# Shaping a nanobody against a PPC domain-containing protein

The target is a PPC domain-containing protein from the Parcubacteria group.

Target sequence: MKLILQENNISILKINHREGIFEELTKWAREHNVRAATFFFLGAADEVELWWYNTPEKKYYKKTFKEQWEITSGIGNIARKGGEVLIHMHGTFSDKEYRVYGGHINKMVVSGALELRMEVFQGSIEKAYDEETGLNLMQ

Starting nanobody, numbered sequentially rather than by an antibody scheme: QVQLQESGGGLVQPGGSLRLSCAASGSIFGIQYAGWYRQAPGKQRELVAAITTDGRTNYADSVKGRFTISRDNAKNTVYLQMNSLKPEDTAVYYCTADLTTSDFQYWGQGTQVTVSS

All structures and binding effects described here are computed, and none come from measurements.

## CDR2 and CDR1 at the target's glycine loop

The first candidate is R56->Q, in CDR2, where the arginine hydrogen-bonds to the backbone of target G82. Binding-wise, the variant is predicted to be essentially unchanged. Glutamine finds no lasting contact, and binder S102 loses its hydrogen bond to target Y60, so both bonds seem dispensable. The starting design remains the template, the best design so far, on which each candidate is built.

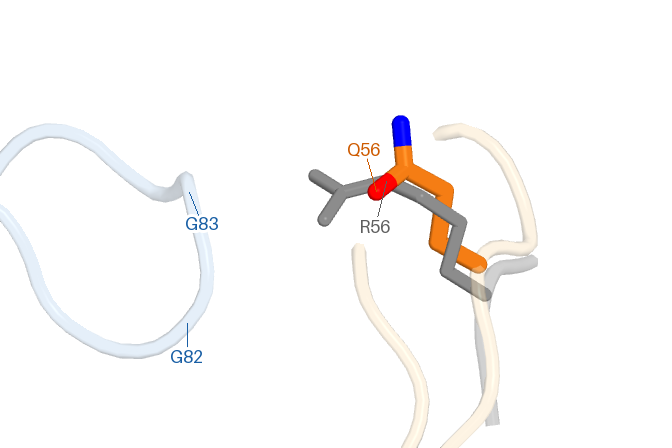
R56->Q beside target G82 and G83, with the old side chain gray, the new one orange and target residues blue. The close-ups each come from a single predicted structure, whose polar contacts are dashed; a bond that most other predictions lack is treated as absent in the text.

R56->L replaces the same arginine with a hydrophobic side chain. Introducing it keeps predicted affinity about the same. Both bonds disappear again, as does a close approach between the negative charges of binder D54 and target E84. The template keeps R56.

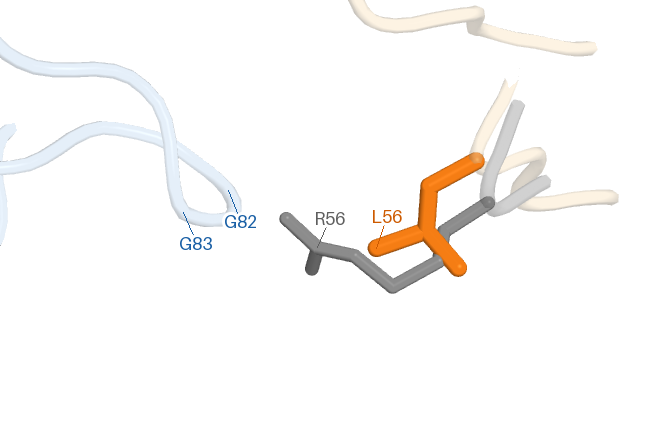
R56->L beside target G82 and G83.

Y33->S removes a CDR1 ring that rests against target K81, G82 and E84. With it in place, modelled binding stays level. Serine only grazes K81 and E84, but binder R56 gains a salt bridge to E84, which may compensate. The template keeps Y33.

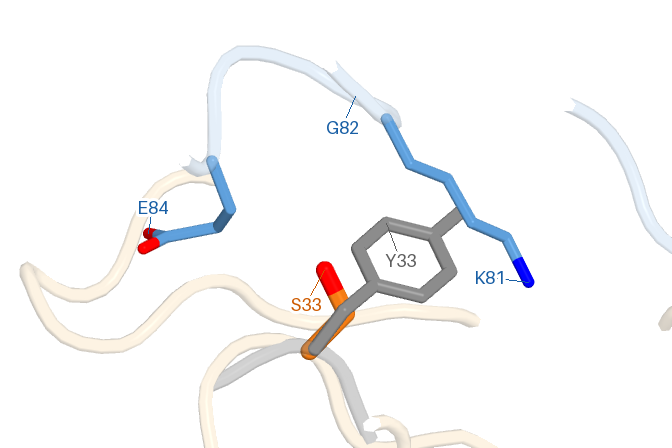
Y33->S with target K81, G82 and E84.

## CDR3 along the target's strands

Next is Y33->F + T101->I + S102->G + Y106->A. Besides changing the ring at the glycine loop, it alters three CDR3 residues. T101 touches target F22 and hydrogen-bonds to N106 and, through its backbone, H104. Binder S102 meets target W51 and bonds to Y60, while binder Y106 skims W51.

Predicted binding is impaired, and the nanobody cannot be placed reliably. Losing the CDR3 hydroxyls may matter, but no single substitution can be blamed.

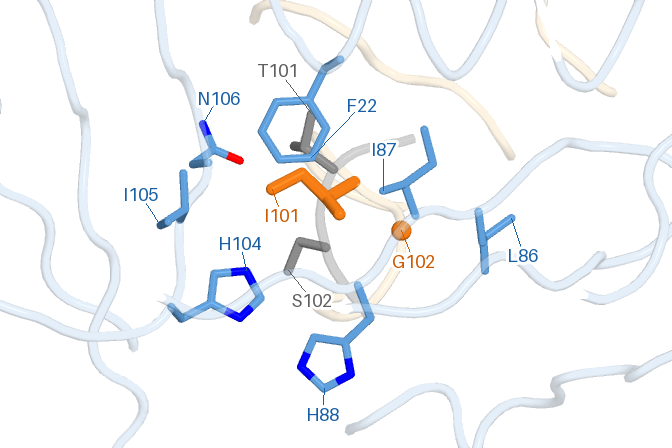
T101->I and S102->G among target residues including F22, H104 and N106.

T100->S + S102->T + D103->Q + F104->E changes S102 and nearby CDR3 residues. T100 pairs backbones with target I87, and F104 lies against target Y53 and Y60. Binder D103 forms a salt bridge with target K127 and hydrogen bonds with H88 and N136.

Introducing the set lowers predicted affinity and leaves the binding mode uncertain. Neutralizing a salt bridge and putting a charge against aromatic rings are both plausible costs.

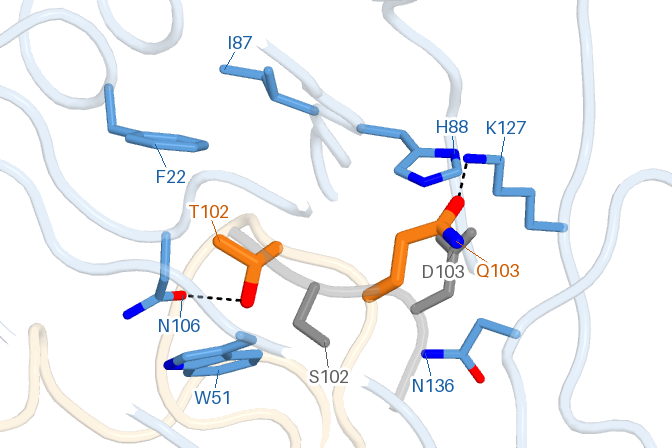
D103->Q and S102->T with target residues including W51, H88, K127 and N136.

T101->V changes only the threonine beside target F22 and N106. With it in place, computed binding falls, and no dependable complex emerges. Valine has nearly threonine's shape, with a methyl in place of the hydroxyl, which suggests that the hydroxyl and its bond to N106 matter.

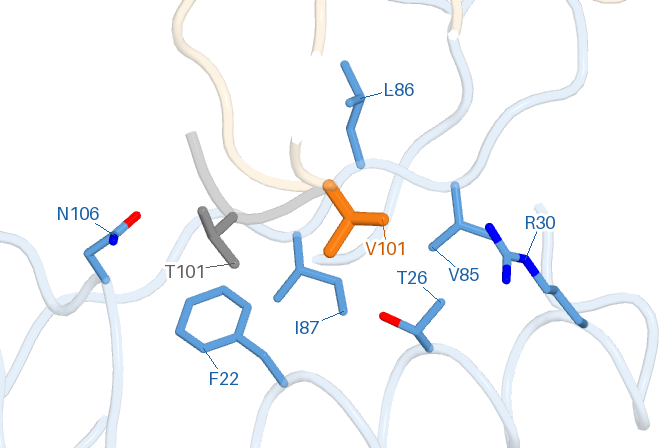
T101->V with target residues including F22, I87 and N106.

## CDR1 and the neighboring loops

F29->L + Q32->H + T101->M + S102->I revisits two of those hydrogen-bonding CDR3 positions and adds two in CDR1. F29 touches target E23, while Q32 bonds to target R30 and leans on E84. The variant's predicted binding is impaired, with no trustworthy placement. The missing T101 hydroxyl could contribute, though it is not isolated here. The template is still the starting design.

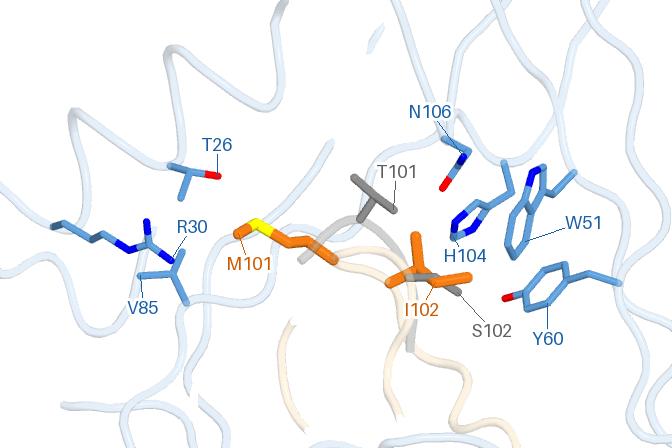
T101->M and S102->I with target residues including W51, Y60, H104 and N106.

Q32->S shortens the side chain that reaches target R30 and E84. Introducing it raises predicted affinity, and this candidate becomes the template. Serine still touches E84 but gives up the R30 bond. Binder L99 now settles against target W51, and binder R56 releases target G82. A smaller residue may let the loops seat more comfortably, even at the price of hydrogen bonds.

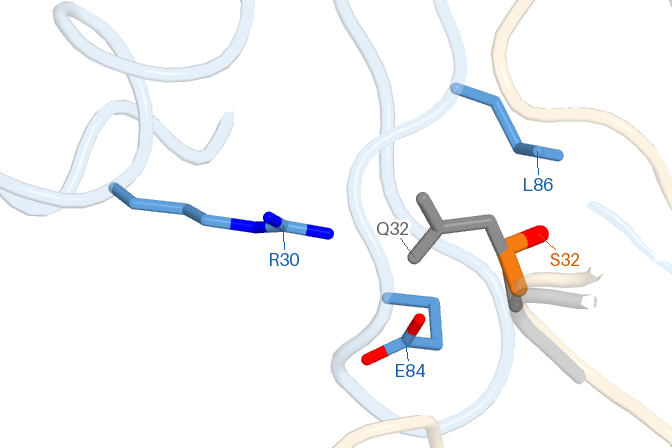
Q32->S with target R30, E84 and L86.

R56->L returns on this template, where the arginine lies against target G83 and bonds to its backbone. With leucine in place, expected binding stays level, and the template is unchanged. Leucine just brushes target G82, and binder D54 no longer crowds target E84. Again the arginine appears optional.

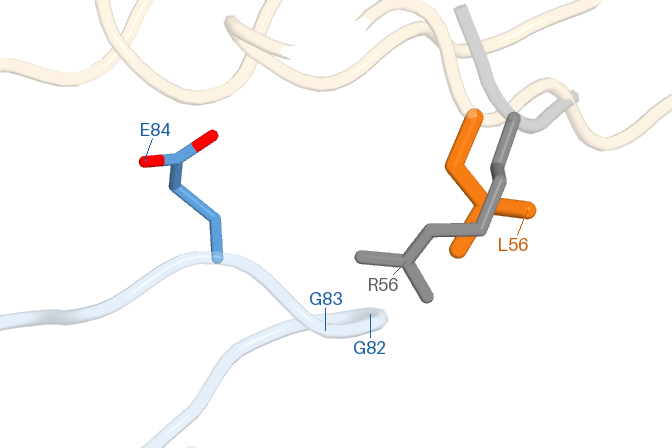
R56->L with target G82, G83 and E84.

## The aromatic patch and the polar contacts

G30->S + Y33->R + A34->V + F104->P combines two positions without stable target contacts, G30 and A34, with two rings: Y33 at the target's glycine loop and F104 against target Y53 and Y60. Binding-wise, the variant is predicted to be severely impaired. Its geometry is too uncertain to read, but losing either ring or placing arginine near target K81 could contribute.

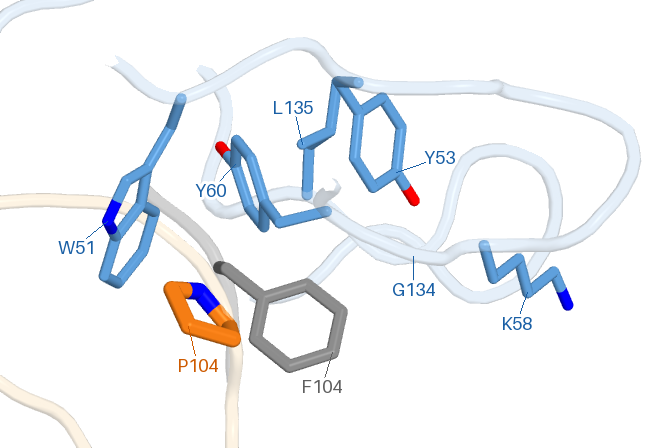
F104->P, one of this candidate's substitutions, with target residues including Y53 and Y60.

F104->P alone removes the ring that meets those two target tyrosines. Introducing it sharply lowers predicted affinity, again without a reliable complex. This substitution is therefore enough for a large loss. Proline lacks an aromatic face and constrains the backbone, and either property could unsettle CDR3.

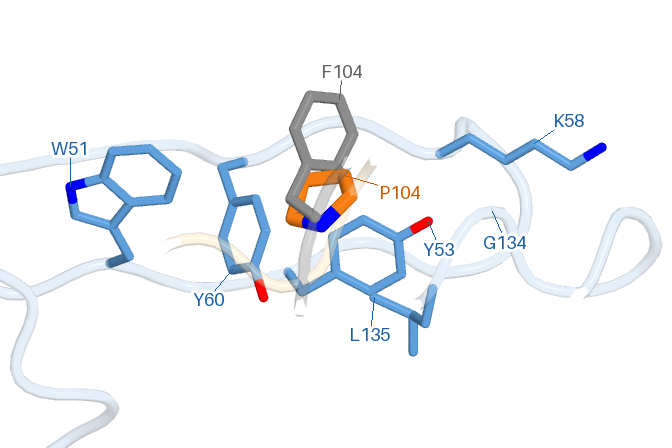
F104->P with target residues including W51, Y53, Y60 and L135.

S32->Q + Y33->R + D98->N + T101->R alters two CDR1 residues touching target E84 and the threonine bonded to target N106. It also replaces D98, which makes a salt bridge with target K81 and a hydrogen bond with N136.

With these in place, modelled binding falls steeply, and no clear arrangement is found. The set undoes the helpful serine and replaces the sensitive T101, but the individual costs are unknown. The template keeps S32.

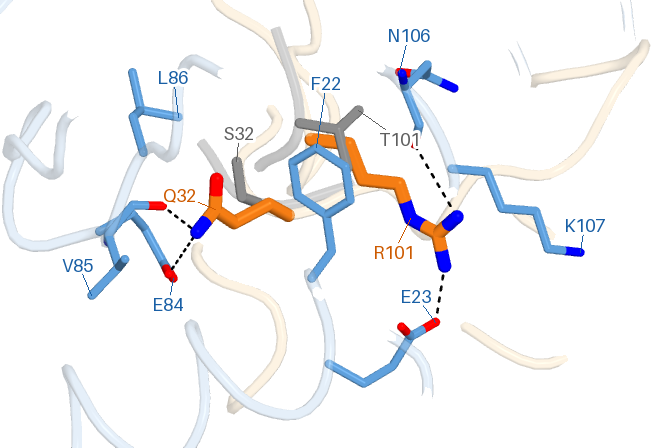
T101->R and S32->Q with target residues including F22, E84 and N106.

## The edge of CDR1 and the center of CDR3

I31->N changes a CDR1 residue that makes no sustained contact with the target. Predicted binding is greatly improved, and N31 joins S32 in the template.

Asparagine makes no sustained contact either. Elsewhere, binder T53 gains a hydrogen bond to target R30 and contact with E84, and binder Q1 reaches target K59. Binder D54 no longer sits close to target E84, while binder T100 loses contact with target T26 and V85. An indirect effect on loop shape is possible, but the contacts do not clearly explain so large a gain.

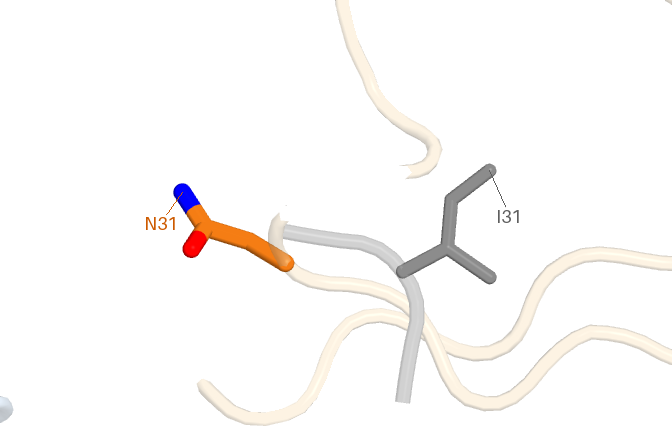
I31->N, with no target residue close enough to be drawn.

D98->L + T101->K + D103->L + F104->K replaces the aspartates paired with target K81 and K127, the threonine at target N106 and the ring against target Y53, K58 and Y60. Introducing the set greatly lowers computed affinity.

Both leucines still meet the target, and the lysines keep much the same neighbors as their predecessors. However, both aspartate salt bridges vanish, along with the bridge from binder R45 to target E131 and the backbone bond from binder T100 to target I87. New hydrogen bonds from binder S102 and Q105 apparently cannot make up the difference.

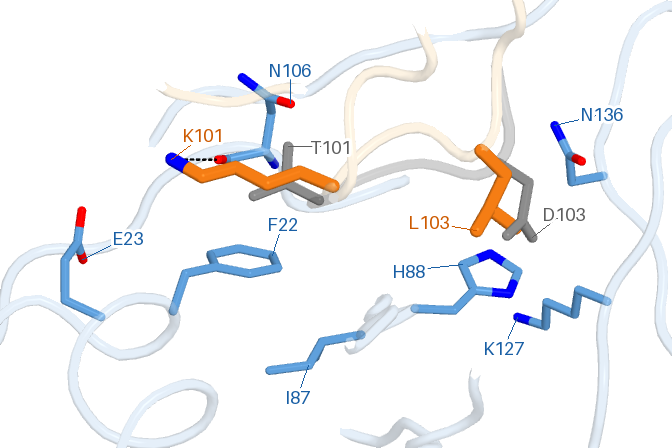
D103->L and T101->K with target residues including F22, H88, N106, K127 and N136.

G30->S adds a small side chain at a CDR1 position with no regular target partner. With it in place, predicted binding stays level. Serine finds no partner either, which probably explains the neutral result. The template keeps G30.

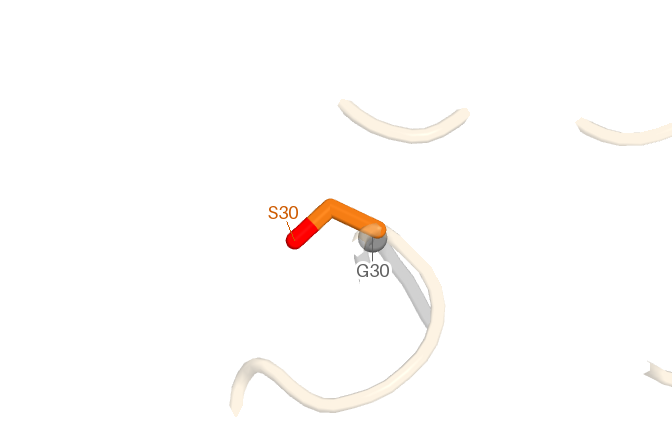
G30->S, with no target residue near enough to show.

## CDR2 and the flanks of CDR3

T52->V + D54->E + L99->W + T100->I spans two loops. T52 touches target E84, D54 forms a salt bridge with target R30, and L99 rests on target W51. T100 lies against target E84 and L86 while pairing with the I87 backbone.

The variant's expected binding is strongly impaired. V52 and I100 preserve the main contacts, and E54 keeps its bridge but sits near the like charge of target E84. W99 makes only glancing contact with target W51, L86 and N106. Repulsion and a poorly fitting tryptophan are both possible causes.

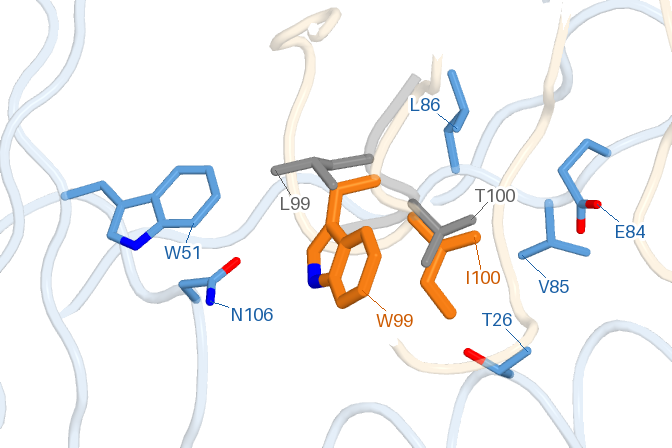
T100->I and L99->W with target residues including T26, W51, E84 and L86.

F104->P is now applied to the N31 template, where the ring contacts target Y53, K58 and Y60. Introducing it lowers predicted affinity by a wide margin. This time the complex is interpretable: proline touches target Y53, Y60 and L135, but neighboring binder D103 loses its bond to target H88 and its packing with K127 and N136. Part of the cost thus seems to spread along the loop.

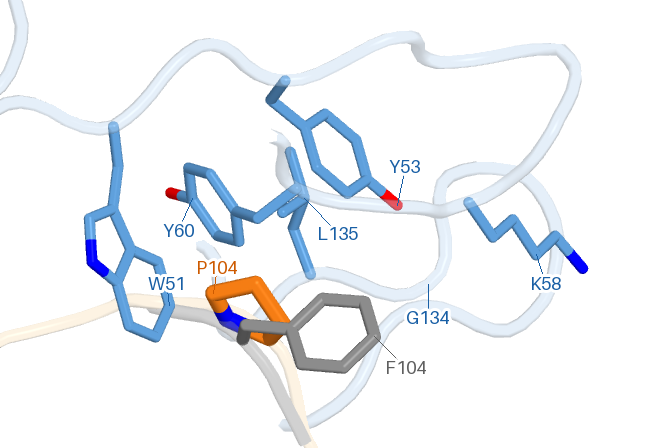
F104->P with target residues including Y53, K58, Y60 and L135.

A34->I + T53->R + R56->L + D98->S involves all three CDRs. A34 has no lasting target contact, and T53 hydrogen-bonds to target R30 and E84. R56 bonds to the target G83 backbone near the like charge of R80, while D98 engages target K81 and N136.

With the set in place, predicted binding rises, and it becomes the template. R53 forms a salt bridge with target E84, despite lying near positive R30. S98 hydrogen-bonds to both of the aspartate's partners, L56 only skims the glycine loop, and I34 stays out of contact. Binder N58 and Q105 gain bonds to target G82 and K81, respectively, and binder S102 meets target H104, while binder Q1 lets go of target K59 and Y60. The new salt bridge may help, but no substitution can be credited alone.

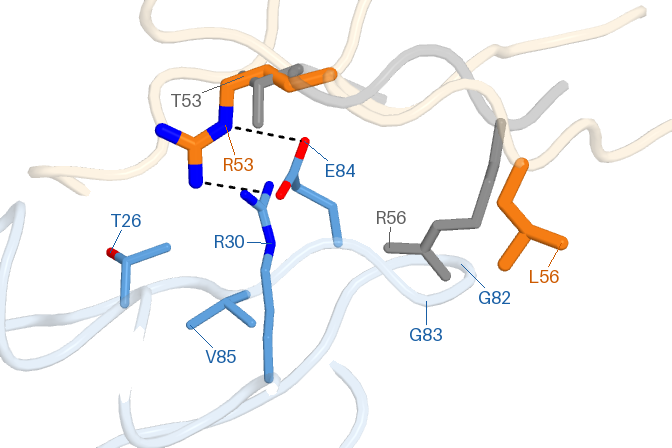
T53->R and R56->L with target residues including R30, G82, G83 and E84.

## The whole interface

The best design carries I31->N + Q32->S + A34->I + T53->R + R56->L + D98->S. It is predicted to bind far better than the starting nanobody, with a confidently modelled interface.

Its sequence: QVQLQESGGGLVQPGGSLRLSCAASGSIFGNSYIGWYRQAPGKQRELVAAITRDGLTNYADSVKGRFTISRDNAKNTVYLQMNSLKPEDTAVYYCTASLTTSDFQYWGQGTQVTVSS

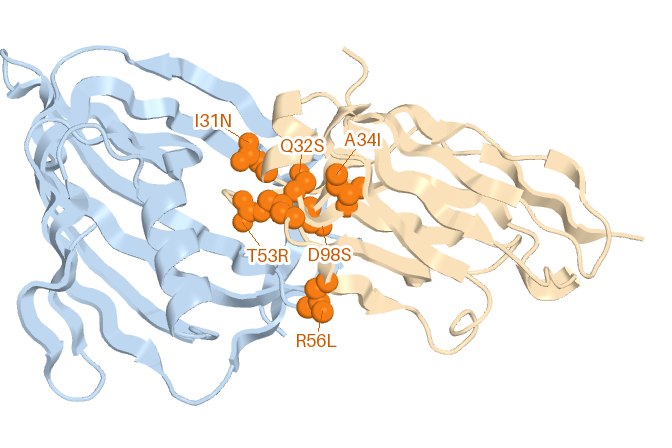
The final complex, with the target pale blue, the binder pale orange and side chains that differ from the start as orange spheres.

The predictions favor a binder that preserves the center of CDR3. That means leucine at 99 against target W51, a backbone at 100 paired with target I87, and threonine at 101 bonded to target N106. It also means a small polar residue at 102, aspartate at 103 for target K127, and an aromatic ring at 104 against target Y53 and Y60. The evidence is firmest for T101 and F104, since the others change only in combination. In the framework, R45 and W107 add untested contacts with target E131 and Y129.

There is more freedom around that center. The predictions favor asparagine at binder position 31 and a small serine at 32. As part of a group, they also favor arginine at 53 facing target E84 and a hydrogen-bonding serine at 98. Positions 30 and 33 tolerate serine, and 56 does not need its arginine.

The substitutions to avoid, on these predictions, are proline at 104 and anything that strips the hydroxyl from 101. Combinations that remove the charge at 103, add one at 104 or put a bulky ring at 99 also fare poorly.